# Notebook: a three-helix minibinder against archaeal Rpo4

The target is Rpo4, a subunit of the DNA-directed RNA polymerase of Methanobacteriaceae, possibly shown as one domain only. In archaea, Rpo4 pairs with Rpo7 to form the stalk of the polymerase.

Target sequence: MIGKKVIETDPITVADVKTMLGGLSESYDLTYEQNLALDHATKFSKLEVESADKLVEELQEIVKKTQAIKIADVMPLDLADLRLIFAKERGSHKKEELEQVLEVVNKYRE

The site is mostly greasy. Target helices present V14, V17, M20, L21, L36, A37, F44, V74, L84 and I85, with charged residues such as K46, K70, D73, D81 and E89 among them. The binder is a 91-residue bundle of three helices with a short loop at its C-terminal end. Helices 1 and 3 make most of the contacts, and helix 2 adds a salt bridge at the edge, E52 to the target's K88.

Starting design: GKEEFREEVMGIVKSLLAVMVEQLKLSEEEKEEQYQRVLEEMEKLVDDLLEEVYDALGEDASEEEIEHRLELFILIFISEALIMVKSVKDQ

Backbone model:
Amino acid sequence: MIGKKVIETDPITVADVKTMLGGLSESYDLTYEQNLALDHATKFSKLEVESADKLVEELQEIVKKTQAIKIADVMPLDLADLRLIFAKERGSHKKEELEQVLEVVNKYRE
Amino acid sequence: GKEEFREEVMGIVKSLLAVMVEQLKLSEEEKEEQYQRVLEEMEKLVDDLLEEVYDALGEDASEEEIEHRLELFILIFISEALIMVKSVKDQ
């Protein structure tokens, strides 16, 4: 295709990045940059990949996929946290919707 | 300070972007364009998001509240970068 790229959205969670790089390390010696990225993804991942995937799927009943991914990456504790996640997004969410989101998130919290 | 924290967070994001750009099914030139595109957007975002996090704190915020908010900032910022790198734009 000459001179044009289709807008494509295929977002993933931090848990997905950790799993991808961790999987590569089982078969290959990672480069310096790959190890650095794996270290960061490991440090900041909140959920096992299976749990993160399920949470993203459930949250999409309430919010769009990119929002669900941010929520799963952050694991907000309360409405104040959740409002920060949405602070730079257009539109607003009703309090009831935000409370529903937190109920879903809390199912994946130990 | 705030500037040192900002640079640390940008460093984390750069490391993740470098790896994730390599996963794109693009030419090497196009990968570099996407890396620079996302990095530029993250540079625009970092100060605004950090300001929002600090504005959410009261004057009497405890050390625990501050630490929680800074961790929240890092997590949101990383997640934004990962979303942007996987959203290839026609520009």

Structures and outcomes alike are computed: a structure prediction model's confidence in the interface stands in for any laboratory test. Each variant is compared with the parent sequence, the best design so far.

## Helix 3 across F44, V74 and L84

The first variant joins Q to F at position 34, in helix 2, with L to Y at position 72, in helix 3. It is expected to be a much weaker binder. Residue 34 has no steady target contact before or after, so suspicion falls on position 72, though the pair isn't separated. L72 lies against the target's V74, D81 and L84. Y72 keeps V74 and D81, adds hydrogen bonds to D81 and to the backbone of M75 and L77, but loses L84. Tyrosine's extra bulk may fit poorly here.

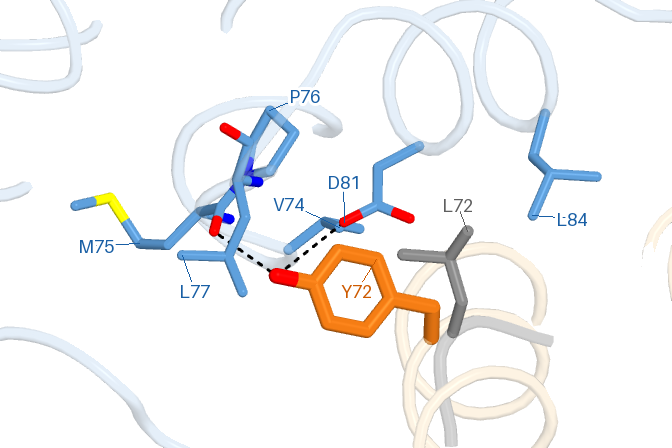
Close-up of L72Y, with the old side chain gray, the new one orange and the target's residues blue, including V74, D81 and L84. In every panel, a dashed line is a polar contact in that particular model; some don't hold up in repeat predictions, and the text doesn't count them.

L to H at position 75 and L to F at position 82, both in helix 3, come next, and predicted binding is far weaker. L75 packs against the target's F44 and V74; H75 keeps both, reaches K46 and hydrogen-bonds to the backbone of D73. F82 keeps L82's contacts with V14 and V17 and adds T13. Nearby, the binder's E71 loses its salt bridge to K46. The new side chains touch at least as much as the old ones, so their contacts don't explain the drop.

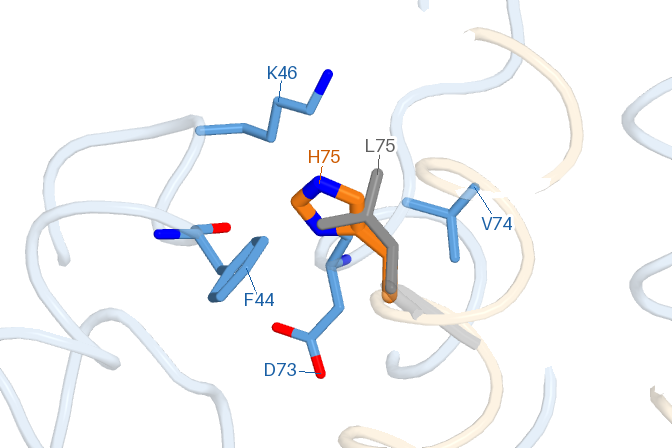
Close-up of L75H beside the target's F44, K46, D73 and V74.

## The C-terminal loop and the V14–V17 patch

In the loop, S to L at position 87 is paired with D to N at position 90. Computed binding is essentially unchanged. S87 only grazes the target's E8 and T9, while L87 settles on T9. D90 rests on K5, and N90 makes only slight contact with K5 and I7. The negative charge at position 90 seems to matter little.

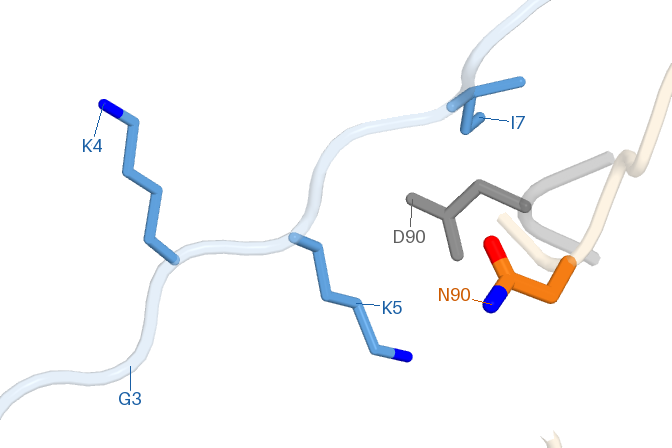
Close-up of D90N near the target's K4, K5 and I7.

Another variant takes I to V at position 12, in helix 1, and L to N at position 82, in helix 3; it is predicted to weaken binding severely. V12 keeps I12's contacts with the target's H40 and F44. L82 sits on V14 and V17, but N82 leaves both for P11 and I12, with a hydrogen bond to the backbone of I12. A polar side chain is probably a poor replacement for leucine on this greasy patch.

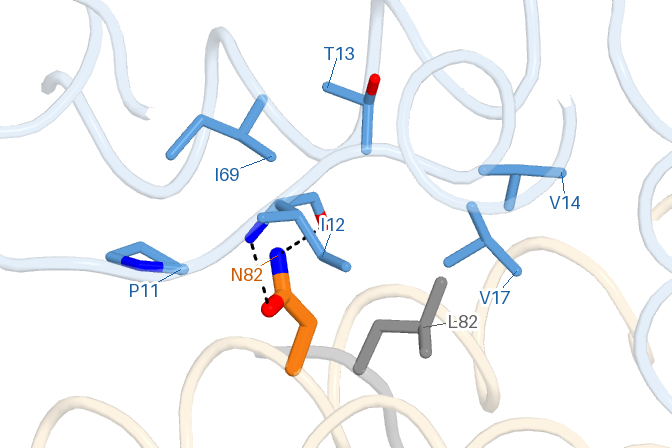
Close-up of L82N near the target's P11, I12, V14 and V17.

S to M at position 79, in helix 3, is tested together with D to E at position 90, in the loop. The modelled interface deteriorates sharply, and the whole binder shifts on the target. S79 touches the target's K70 and D73 and hydrogen-bonds to D73; M79 lies against I12, T13 and V14 instead. E90 makes only slight contact with T9. Methionine can't replace serine's hydrogen bond, which may be part of the loss, but the shift and the second edit blur the cause.

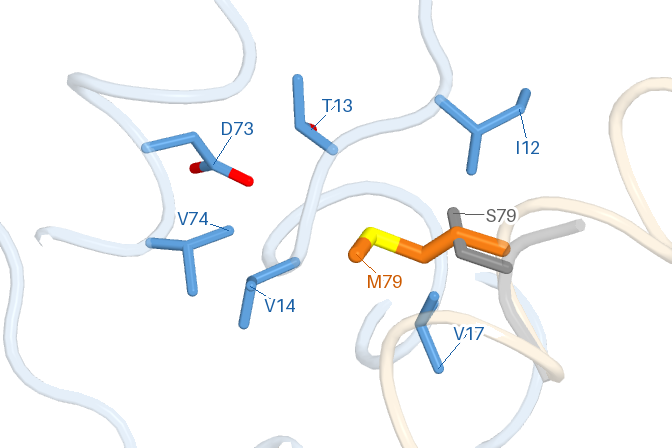
Close-up of S79M, with the old binder laid onto the new pose, near the target's T13, V14, D73 and V74.

Position 12 again goes from I to V, this time with L to M at position 82. Predicted binding is weaker, though the fall is smaller than with N82 beside the same V12. That comparison isolates position 82 and favors methionine over asparagine there. V12 still touches the target's H40 and F44, while M82 holds V17, gives up V14 and gains I12. Why the variant still trails the parent sequence isn't clear from these contacts.

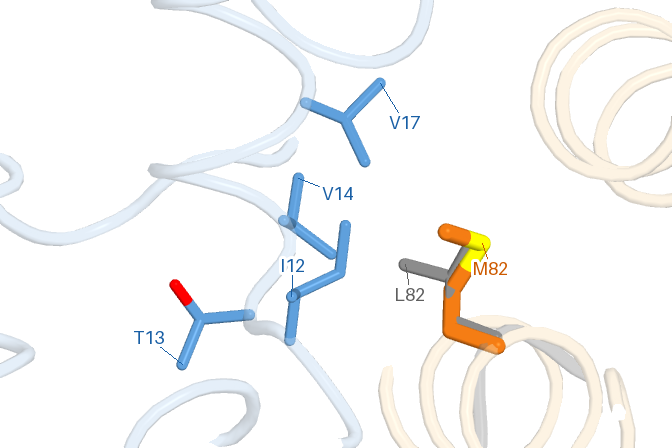
Close-up of L82M near the target's I12, V14 and V17.

## Helix 1 and the end of helix 3

V to T at position 19, in helix 1, and K to E at position 86, near the end of helix 3, leave predicted binding about level. T19 keeps V19's contacts with the target's L21, Q34 and A37 and adds a hydrogen bond to the backbone of E33. K86 shares a backbone-to-backbone hydrogen bond with D10; E86 bonds to D10's backbone through its side chain, and still touches D10, P11 and I12. With so much contact preserved, a level result is unsurprising.

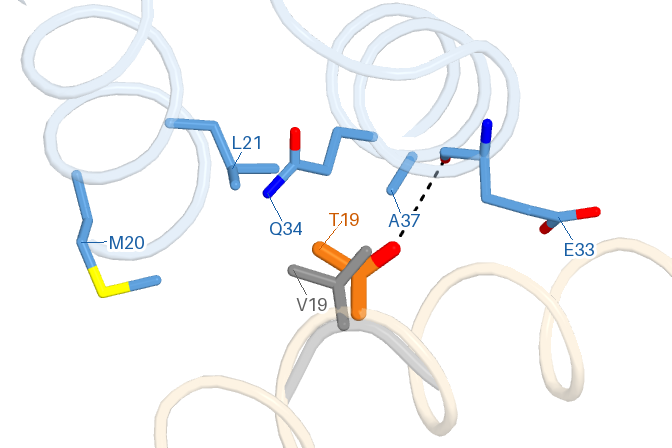
Close-up of V19T beside the target's L21, E33, Q34 and A37.

With I to L at position 12 and D to Q at position 90, the variant is expected to be a weaker binder. L12 meets the same two target residues as I12, H40 and F44. In the loop, D90's contact with K5 becomes a backbone-to-backbone hydrogen bond with K5, and Q90 also touches I7. Nothing in these contacts accounts for the decline, and the two edits can't be told apart.

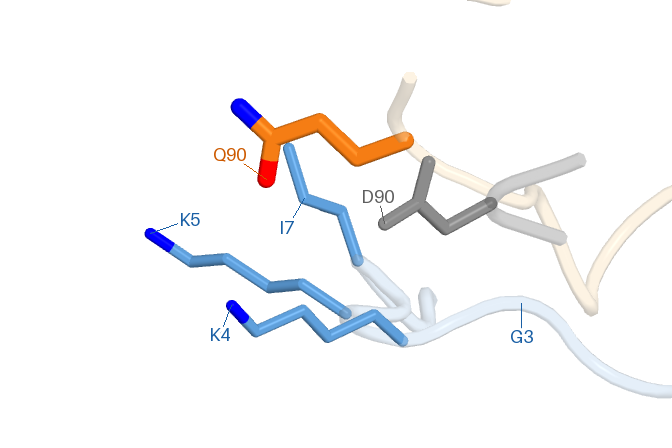
Close-up of D90Q near the target's K4, K5 and I7.

Two loop edits, S to V at position 87 and D to N at position 90, make the next variant, for which no real change in binding is predicted. V87 brushes the target's V6 and I7 where S87 brushed E8 and T9. N90 touches K4 and K5 and forms hydrogen bonds with the backbone of K5, more than D90 had. Even so, the extra bonds bring no computed gain.

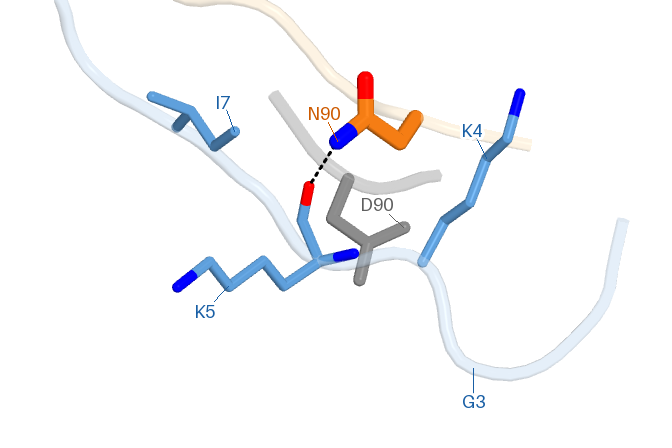
Close-up of D90N near the target's K4, K5 and I7.

E to D at position 22, in helix 1, joins V to P at position 88, in the loop. The modelled interface holds steady. Residue 22 has no steady target contact in either design. V88 shares a backbone-to-backbone hydrogen bond with the target's E8; P88 loses it and lies on I7. This bond at the edge appears to be dispensable.

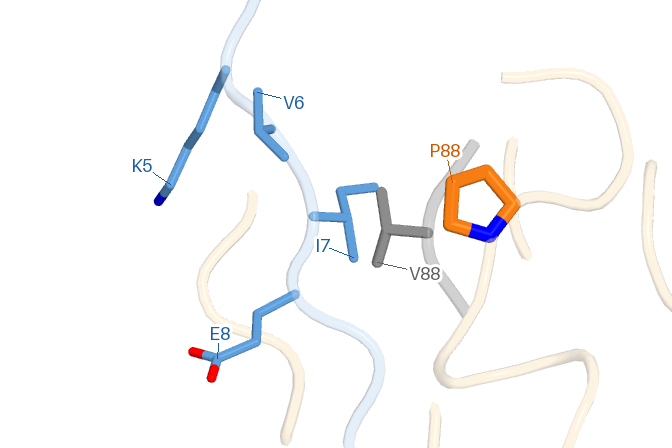
Close-up of V88P near the target's V6, I7 and E8.

## The middle of helix 1 and its neighbors

M to N at position 20, in helix 1, is combined with L to M at position 49, in helix 2, and computed binding goes down steeply. The binder's M20 sits on the target's V17 and on the target's own M20; N20 keeps neither and only grazes I12. M49, by contrast, gains contact with L84 and K88. Asparagine's polarity probably suits this greasy spot badly, though the pair was not split.

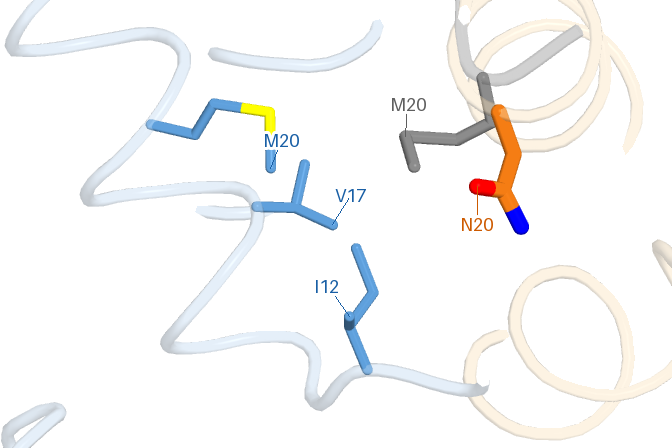
Close-up of M20N near the target's I12, V17 and M20.

Next, Q to L at position 23, in helix 1, accompanies D to N at position 90, in the loop; predicted binding barely moves. Both Q23 and L23 rest on the target's M20. N90 gives up D90's contact with K5 and only skims K4. A greasier residue 23 reaches no additional target residue, which may be why nothing is gained.

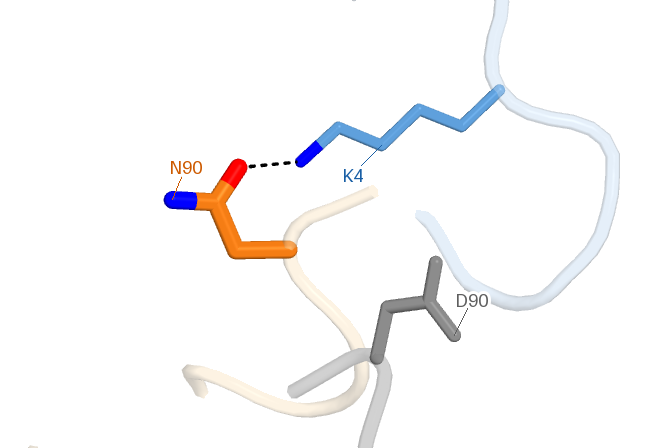
Close-up of D90N, with the old binder laid onto the new pose, near the target's K4.

A further variant carries E to K at position 52, in helix 2, and L to G at position 75, in helix 3. It is predicted to weaken binding. E52 forms a salt bridge with the target's K88, whereas K52 places two positive charges near each other. G75 loses L75's contact with F44 and barely meets V74, and E71's salt bridge to K46 disappears too. The reversed charge at position 52 is a likely contributor, but its share can't be separated from that of G75.

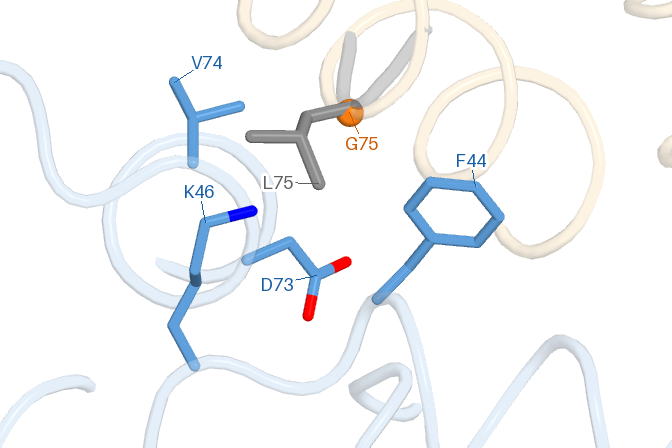
Close-up of L75G near the target's F44, K46 and V74.

## Positions 15 and 86, and the patches beside them

S to T at position 15, in helix 1, and K to F at position 86, in helix 3, are made together. The modelled interface improves, and both edits are carried forward in a new parent sequence. S15 touches the target's L36 and hydrogen-bonds to H40; T15 trades that bond for contact with L36, A37 and H40. F86 gives up K86's contacts with D10 and P11, along with the backbone bond to D10, and keeps I12. More greasy surface facing the target may help, but the gain belongs to the pair.

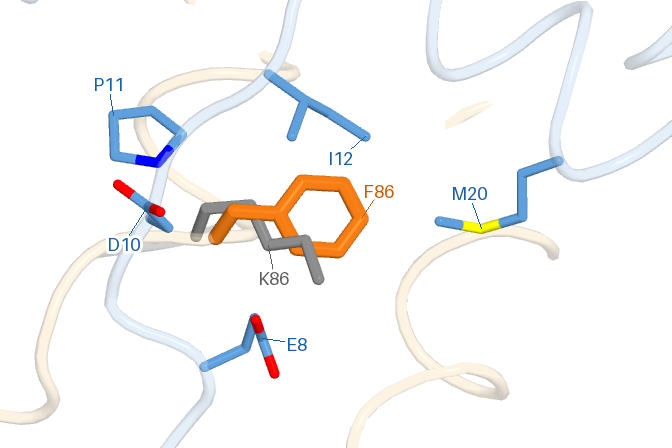
Close-up of K86F near the target's D10, P11, I12 and M20.

On this parent, I to V at position 12 is joined by L to V at position 82, and predicted binding stays about the same. V12 keeps the target's H40 but loses F44. V82 keeps V17 and exchanges V14 for I12. Valine is smaller than leucine but still greasy, which may be why position 82 accepts it here.

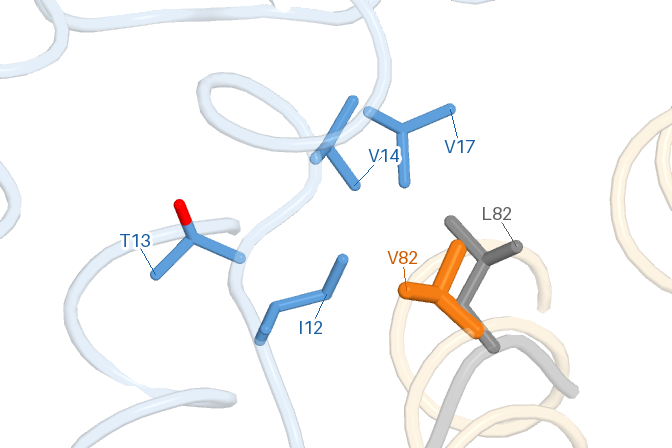
Close-up of L82V near the target's I12, V14 and V17.

L to Q at position 16, in helix 1, and S to I at position 87, in the loop, give a variant whose predicted binding is far weaker; the model can't place it reliably on the target. In the parent sequence, L16 lies against the target's A37 and H40, while S87 merely grazes I7, E8 and T9. Putting a polar glutamine in place of L16 is the likelier source of trouble, but the pairing leaves that unproven.

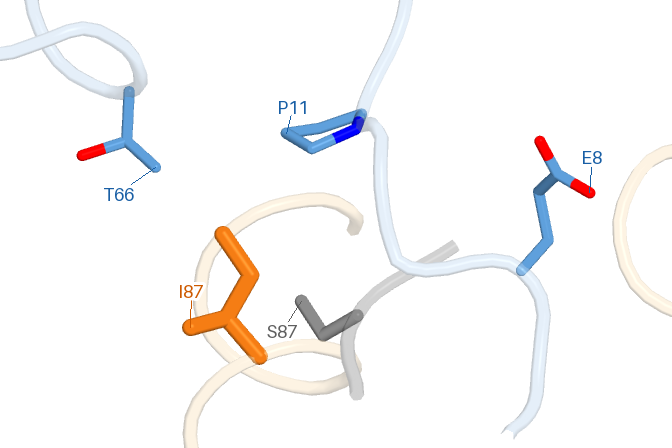
Close-up of S87I, with the variant laid onto the parent's pose, near the target's E8, P11 and T66.

## Helix 3 beside L84 and E89

I to R at position 76, in helix 3, is tried with S to V at position 87, in the loop. Computed binding shows no clear change. I76 packs against the target's L84 and I85. R76 keeps I85, forms a salt bridge with E89 and hydrogen-bonds to the backbone of L84, I85 and A87, but it also lies near the positive K70. V87 moves onto P11. The unfavorable charge near K70 may offset some of what the new bonds offer.

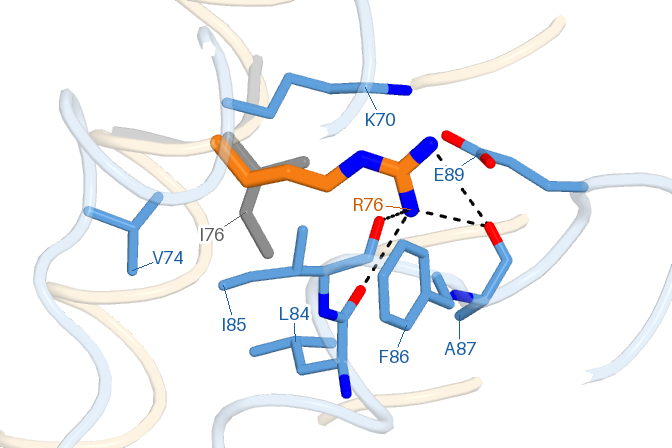
Close-up of I76R near the target's K70, L84, I85, A87 and E89.

The same I to R at position 76 now comes with L to V at position 72, one helical turn earlier. This variant is expected to be a stronger binder, and both edits are kept in the parent sequence. V72 touches the same target residues as L72: V74, D81 and L84. R76 makes the same contacts as in the previous variant. Elsewhere, the binder's R69 gains a salt bridge with D78, and L49 reaches A87. The smaller valine may ease the fit, though its effect is not isolated.

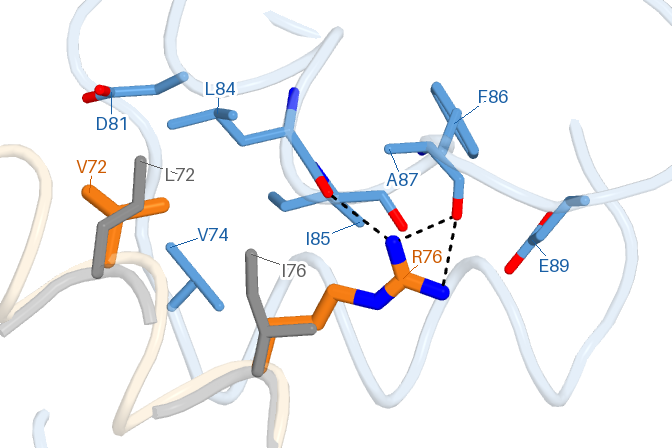
Close-up of I76R and L72V near the target's V74, D81, L84, I85 and E89.

I to V at position 12 and L to S at position 75 are then tested on the updated parent. Predicted binding is about equal, so neither is adopted. V12 retains the target's H40 without F44. S75 loses L75's contact with F44, keeps V74 and hydrogen-bonds to K46, while E71's salt bridge to K46 is lost. The new bond to K46 may partly make up for the lost contacts.

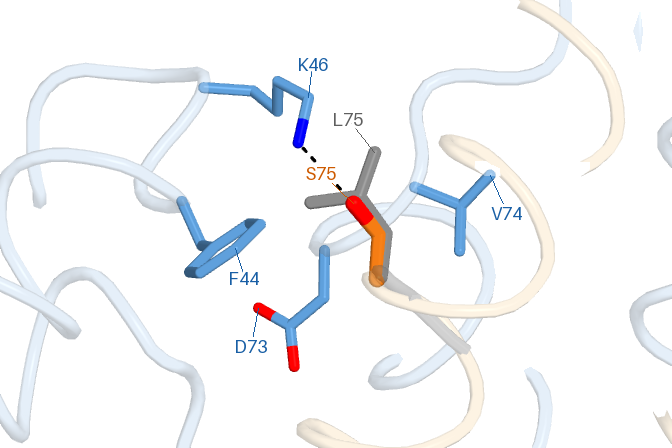
Close-up of L75S near the target's F44, K46, D73 and V74.

The best design overall is therefore the parent sequence with S15T, K86F, L72V and I76R, computed to be a stronger binder than the starting design.

Best design: GKEEFREEVMGIVKTLLAVMVEQLKLSEEEKEEQYQRVLEEMEKLVDDLLEEVYDALGEDASEEEIEHRLEVFILRFISEALIMVFSVKDQ

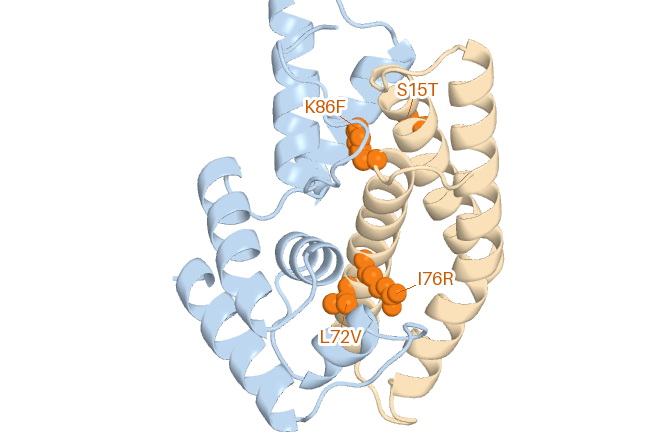
The whole complex, with the target pale blue, the binder pale orange and the side chains that differ from the starting design as orange spheres.

## What this target wants from a binder

The predictions favor a greasy face on helix 1, with L16 against the target's A37 and H40, and M20 against V17, M20 and L21. Polar replacements at both positions accompany large predicted losses, each alongside a second edit. Position 12 accepts valine in the later designs, while leucine appears only in a weaker pair. Threonine at 15 and phenylalanine at 86 are favored together, not proven singly.

On helix 3, position 82 wants a greasy side chain for the V14–V17 patch. Asparagine does worse than methionine in matched variants, and valine is tolerated in a later design. At position 72, compact valine appears in a gain and bulky tyrosine in a large loss. Position 75 is harder to read: serine is tolerated, but histidine and glycine occur in weaker pairs.

Charges and hydrogen bonds matter around the rim. The predictions favor keeping S79 near D73 and a negative residue at 52 facing K88. Arginine at 76 can pair with E89, but it brings a clear gain only alongside V72. The loop offers little leverage: N90, P88 and either leucine or valine at 87 leave predicted binding about level. What to avoid, above all, is polarity in the greasy center, bulk at position 72 and positive charge beside K88.